The target is a thioredoxin domain-containing protein from an unclassified Acidobacteriota bacterium, and the binder is a 71-residue minibinder.

Target sequence: MLRKGLLALSLAATGLAGCNQHSASPPQPKEEAILAAGEIGSQLPDFSVKDLQGREISSADLRGKVVLIDFWATWCQPCKTEMPGYQKLLDRYGPRGFAVIGFKFDTMMDLEEPVTFAKKIGVRYPLAVAADDLKQKFGGVEGLPTTMLYDRKGILREKVIGFEYTNVIESELKPLL

Starting binder sequence: EEEEVEVEEDEGGIKIYVQLNPENAKKFLKELNKLLDDDDELFKGYDVDYMYAYYDEDTGKYRFRFRLRRR

A model of the two together, with the target as the first chain:
Amino acid sequence: MLRKGLLALSLAATGLAGCNQHSASPPQPKEEAILAAGEIGSQLPDFSVKDLQGREISSADLRGKVVLIDFWATWCQPCKTEMPGYQKLLDRYGPRGFAVIGFKFDTMMDLEEPVTFAKKIGVRYPLAVAADDLKQKFGGVEGLPTTMLYDRKGILREKVIGFEYTNVIESELKPLL
Amino acid sequence: EEEEVEVEEDEGGIKIYVQLNPENAKKFLKELNKLLDDDDELFKGYDVDYMYAYYDEDTGKYRFRFRLRRR
């Protein structure tokens, strides 16, 4: 069972180019078809949630700051690669009014305790579970990682679906400070 | 036991769809993460772009979606 699933993934990972004969279905429209929320130019939504340590995280406390929102999960390998970079950006630019919040998918499939996961990768910024209503406030999230960068007026300036290098995010962040 | 893997390739890379029984889904994700963390030869020349997973109540299976992008 598991070996067959891994073996099949192995064949796909080696790039079996002969398998591209299918007429490709259009990519599922992820961010475009759902709501105005989560589009470039939209507002940071109102929210109040508790982080993994029970502390309040409120959108009201973020006013006037450049805000990076990152959606993640403990099973998301590219999230694990990316998140330490966001901690470094926070360490560097936090004094200039930069904030980072990580929203974890509320799935039944955590590979390890989320607090332990964060500790192992050196992430100290606020982390909270994103229930479905919170994900919808951000326009829906159908791929991890998803990174959203809001300016000091709470306007969405950049949205990245999938992995991105820290220096690219930094180049988008610095003009907003 | 109707576990399936489907593969699609386009200009954005290789998309992989996996459907697994709940018992095998967590084991699969653990092994996948280990292979990716160890930089296994299976993924040579590719980066994992994104991952998505959800439980499909109609089939009782977990569905996983991965995208590999050529480096």

The site includes the target's W75–C76–Q77–P78 segment, the loops bearing M109, L144 and F163, and a largely hydrophobic N-terminal helix. The binder approaches it with one helix and a four-stranded sheet. All structures and outcomes here are computed, and none has been confirmed by experiment.

Substitutions are always in the binder, and each trial is compared with the incumbent, the best design so far.

## Trial 1

Engineered into the starting design, L29E+K30M is predicted to loosen binding greatly. In the binder's helix, L29 lies against target W75, M109 and L111, and K30 against target L111. The variant cannot be placed reliably, so its contacts are unknown. A charge facing this greasy patch is a plausible cause, though the substitutions are not tested separately.

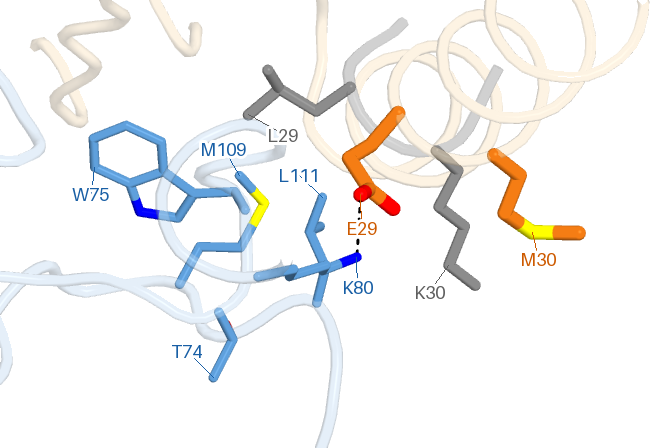
L29E+K30M beside target W75, M109 and L111, with old side chains in gray, new ones in orange and target residues in blue. Here and below, any dashes link polar atoms that lie close in one sampled model; the discussion ignores those that don't recur across predictions.

## Trial 2

The binder with E1S+E31L+F43Y is expected to underperform the incumbent. Helix residue E31 rests on target L6, and loop residue F43 grazes target L9. Neither replacement keeps a steady contact, and position 1 has none either way. The binder shifts, parting its F28 from target L9, so a looser hold on the N-terminal helix may contribute.

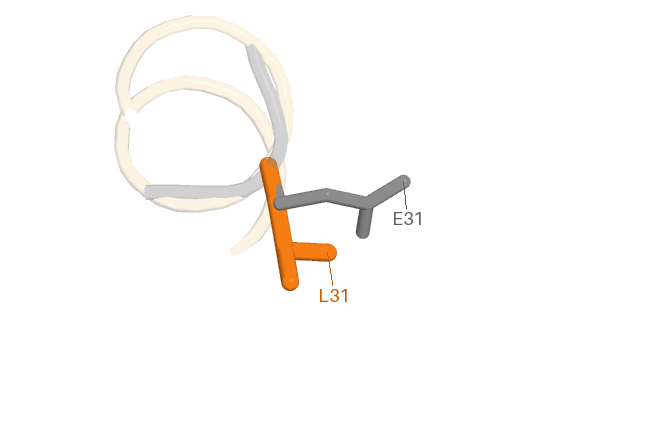
E31L, with the old binder laid onto the new pose and no target residue near enough to draw.

## Trial 3

Predicted binding under E3N+E9D is preserved. Loop residue E3 touches target M1, whereas N3, in a shifted pose, hydrogen-bonds to target T14 and the backbone of target S10. Shortening strand residue E9 removes a faint contact with target L16 and A17. New hydrogen bonds need not bring a net gain, and the starting design stays.

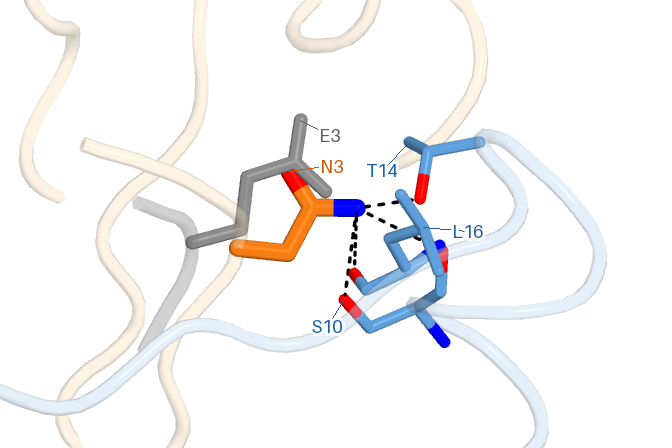
E3N near target S10, T14 and L16, with the old binder laid onto the new pose.

## Trial 4

For L42Q+Y46I, the computed change in binding is a decrease. Loop residue L42 sits against target S10, while Q42 only skims target L6 and S10. On the third strand, I46 reaches target A13, where Y46 had no steady partner. The binder moves and its M51 leaves target Q77, so the new packing apparently fails to repay what is lost.

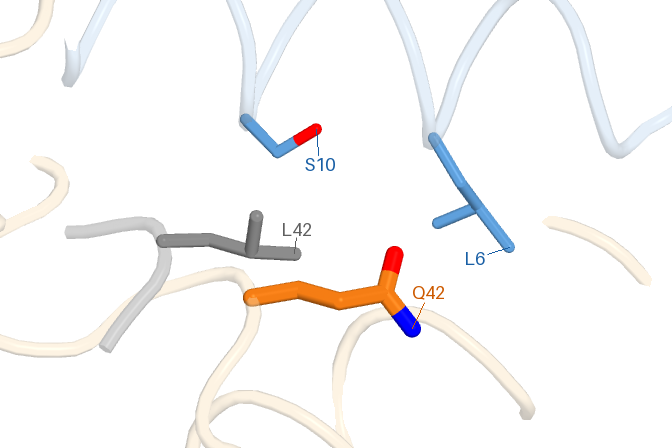
L42Q beside target L6 and S10.

## Trial 5

The I16L+L36D+M51Q variant is predicted to be a far worse binder than the incumbent. Strand residue I16 loses target L9, and helix residue L36 loses target Q77. On the third strand, M51 spans target W75 through P78. Q51 keeps the P78 contact and the backbone bond to target L144, but trades the remaining packing for hydrogen bonds to the backbone of target W75 and Q77. Polar bonds may be poor compensation for nonpolar cover here, although all three substitutions are suspects.

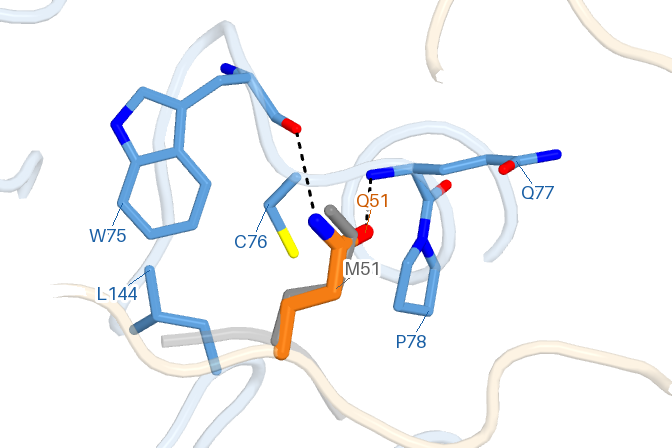
M51Q among target W75, C76, Q77, P78 and L144.

## Trial 6

Modelled next is D49V+Y50S, and it appears to enhance binding. Both positions lie on the third strand. V49 keeps the backbone pairing of D49 with target F163, but replaces a side-chain hydrogen bond with packing on that residue. Y50 only brushes target P78, L144 and G162, whereas the small S50 hydrogen-bonds to the backbone of target L144.

Valine suits both a strand and an aromatic neighbour, and serine can fit close to a main chain, so either could account for the gain. This variant becomes the incumbent.

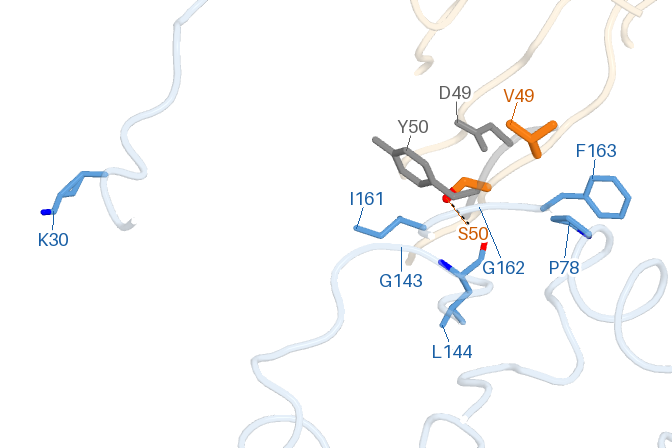
D49V+Y50S near target P78, L144, G162 and F163.

## Trial 7

Introducing V48E+L68I is predicted to loosen binding sharply. On the third strand, V48 grazes target P78, while E48 grazes target I161. On the fourth, L68 lightly touches target A13, while I68 meets target L2. The pose changes, and binder E3, V5 and V7 lose their partners at the target's N-terminus as other contacts form. These exchanges do not readily explain so large a drop.

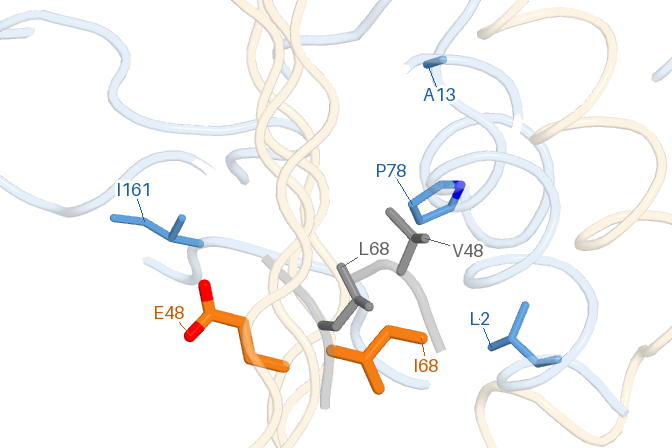
V48E+L68I with target L2, A13, P78 and I161.

## Trial 8

The binder with K26R+E41D+K44D is predicted to outbind the incumbent. In the helix, R26 does what K26 did, touching target M109 and hydrogen-bonding to the backbone of target D110. Loop positions 41 and 44 previously had no steady contacts. Now D41 brushes target K4, and D44 lies against target M1 and L2 while bonding to the backbone of target R3.

An acidic loop plausibly suits this basic stretch, though no substitution is isolated. The pose also shifts, bringing binder V7 onto target L6, I14 onto target L2 and Y17 onto target P26. All three substitutions are carried forward in the new incumbent.

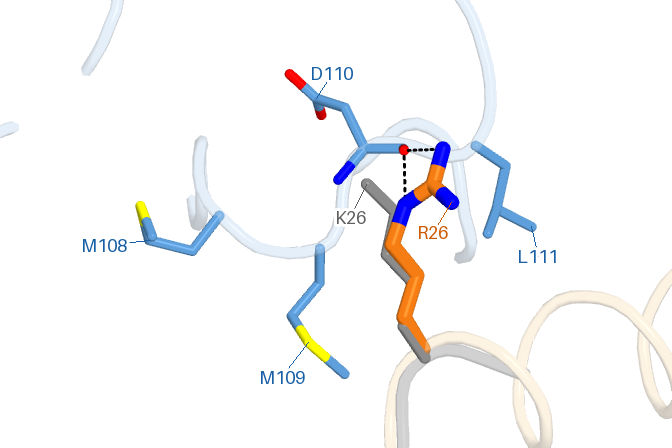
K26R beside target M108, M109, D110 and L111, with the old binder laid onto the new pose.

## Trial 9

Under V7I+A53V, modelled binding is preserved. Strand positions 7 and 53 keep their respective partners, target L6 and W75. Both seem to accept a slightly larger nonpolar side chain without profiting from it, and the incumbent stands.

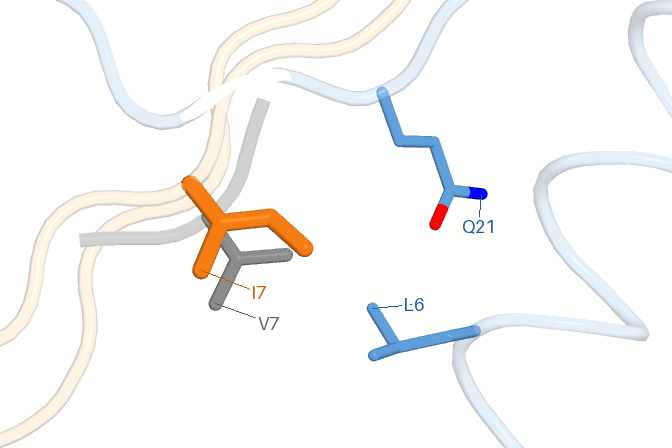
V7I near target L6 and Q21.

## Trial 10

Q19S+R65K gives essentially no change in predicted binding. Strand position 19 has no steady target contact before or after. On the fourth strand, R65 hydrogen-bonds to the backbone of target E142, and K65 does not. That bond therefore looks dispensable, but the variant offers no reason to replace the incumbent.

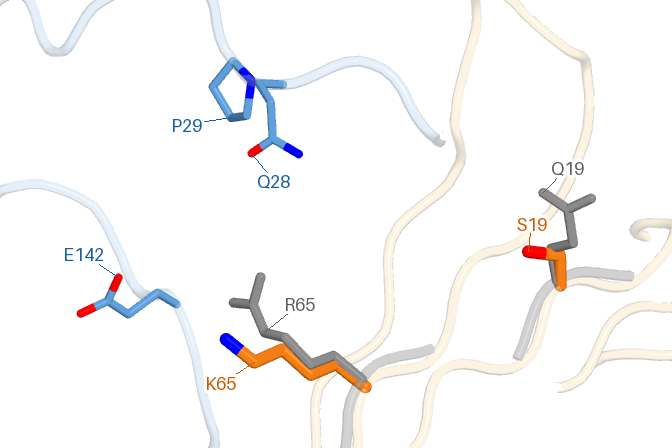
Q19S+R65K with target Q28, P29 and E142.

## Trial 11

The E4S+G12E+V18L variant is computed to be about as good a binder as the incumbent, which is retained. In the sheet, E4 rests on target H22, while S4 merely skims target N20, and L18 loses the faint contact V18 made with target A13. Loop position 12 stays clear of the target. Elsewhere, binder L29 moves from target M109 to M108, one of several exchanges that seem to balance.

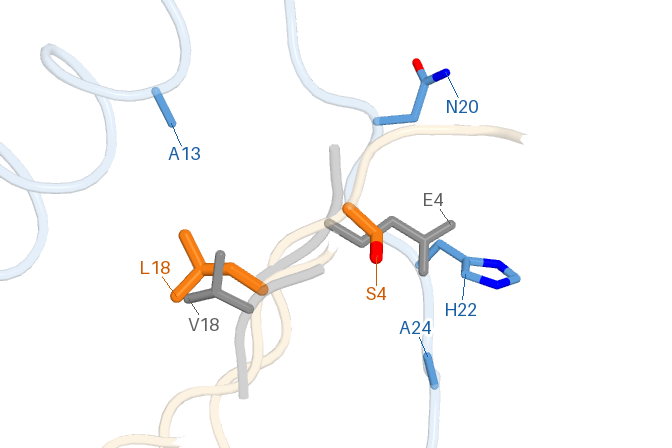
E4S+V18L with target A13, N20, H22 and A24.

## Trial 12

In the model, Y17N+K30R+D39S appears to impair binding. Strand residue Y17 lies on target P26, a favourable pairing of rings that N17 cannot make. Loop residue D39 forms a salt bridge with target K4, which S39 loses. Helix position 30 grazes target L111 either way. The two lost interactions are the likeliest causes.

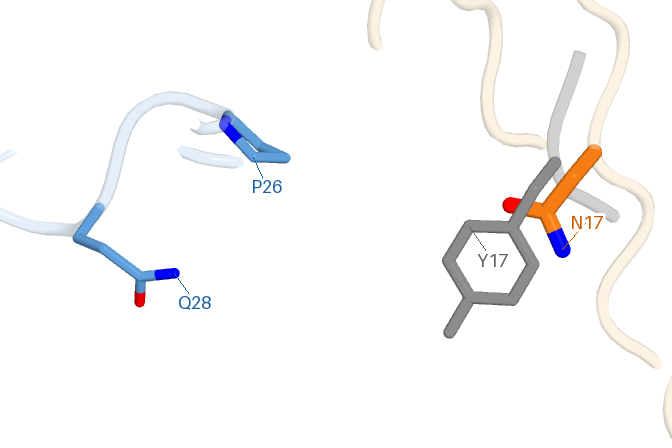
Y17N near target P26 and Q28.

## Trial 13

Placed in the incumbent, Y52M+R63K+R65K is predicted to preserve binding and is not adopted. On the third strand, M52 covers target F105, E142 and G143 just as Y52 does, suggesting that an aromatic ring is optional. On the fourth, the lysines give up the arginines' contacts with target P27 and E142 at no evident cost.

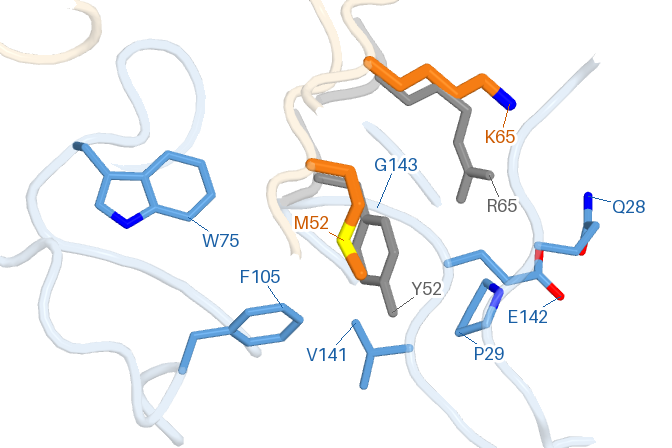
Y52M+R65K with target F105, E142 and G143 among the surrounding residues.

## Trial 14

The binder with E1D+V7I is expected to match the incumbent, which remains. Position 1 still has no steady partner, and I7 again meets target L6, as V7 does. Binder Y17 loses target P26 here without a net penalty. This hints that the salt bridge mattered more in trial 12, though a new contact between binder L29 and target L111 could be compensating.

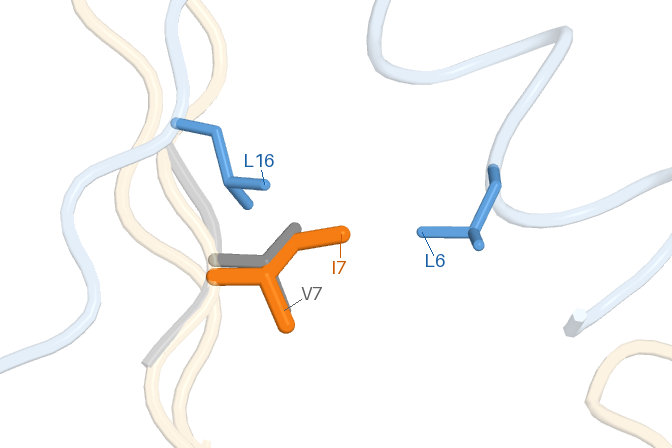
V7I near target L6 and L16.

## Trial 15

The predicted effect of F43L+R65L+R67M is a decrease in binding. In the incumbent, loop residue F43 nestles against target L2, G5 and L9, and the smaller L43 holds none of them. On the fourth strand, L65 and M67 lose the arginines' hydrogen bonds to the backbone of target E142 and I161, respectively. Since R65K sheds the E142 bond harmlessly, positions 43 and 67 are the stronger suspects, although leucine at 65 may carry its own cost.

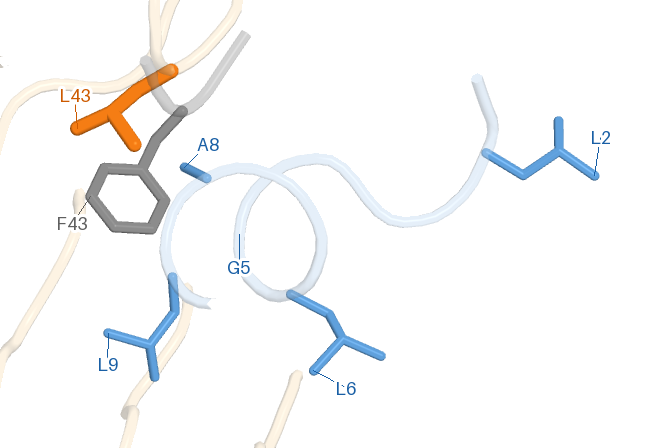
F43L beside target L2, G5, L6, A8 and L9.

## What the target wants

The best design comes from trial 8. It carries K26R+E41D+K44D+D49V+Y50S and is predicted to bind far better than the starting design, with a confidently modelled interface.

Final binder sequence: EEEEVEVEEDEGGIKIYVQLNPENARKFLKELNKLLDDDDDLFDGYDVVSMYAYYDEDTGKYRFRFRLRRR

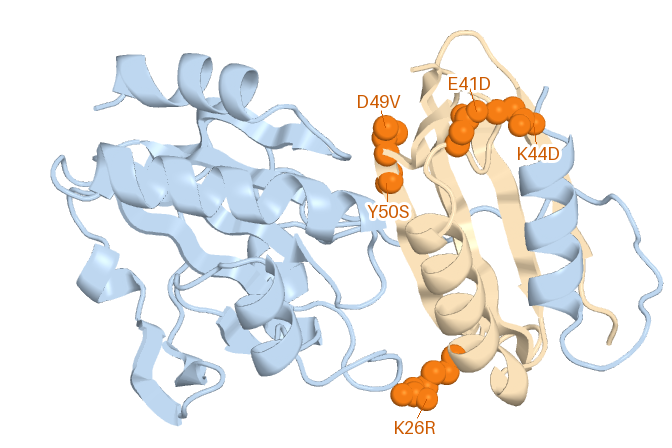
The final complex, with the target in pale blue, the binder in pale orange and side chains that differ from the start as orange spheres.

The predictions favor nonpolar cover around target W75–P78 and M109, supplied by binder L29, L36 and M51. Beside these, they favor a third strand that pairs with the backbone of target L144 and F163, with valine at 49 and a small hydrogen-bonding residue at 50. For the target's N-terminal helix, they favor nonpolar I16 and aromatic F43 against its leucines, and acidic residues at 39, 41 and 44 near its basic end.

Binder positions 7, 52 and 53 tolerate the similar nonpolar side chains tried, and 63 and 65 tolerate lysine. Because substitutions come in groups, the warnings are inferences: the predictions disfavor polar or charged residues at 29, 36, 42, 48 and 51, a smaller side chain at 43, and removal of the charge at 39 or 67.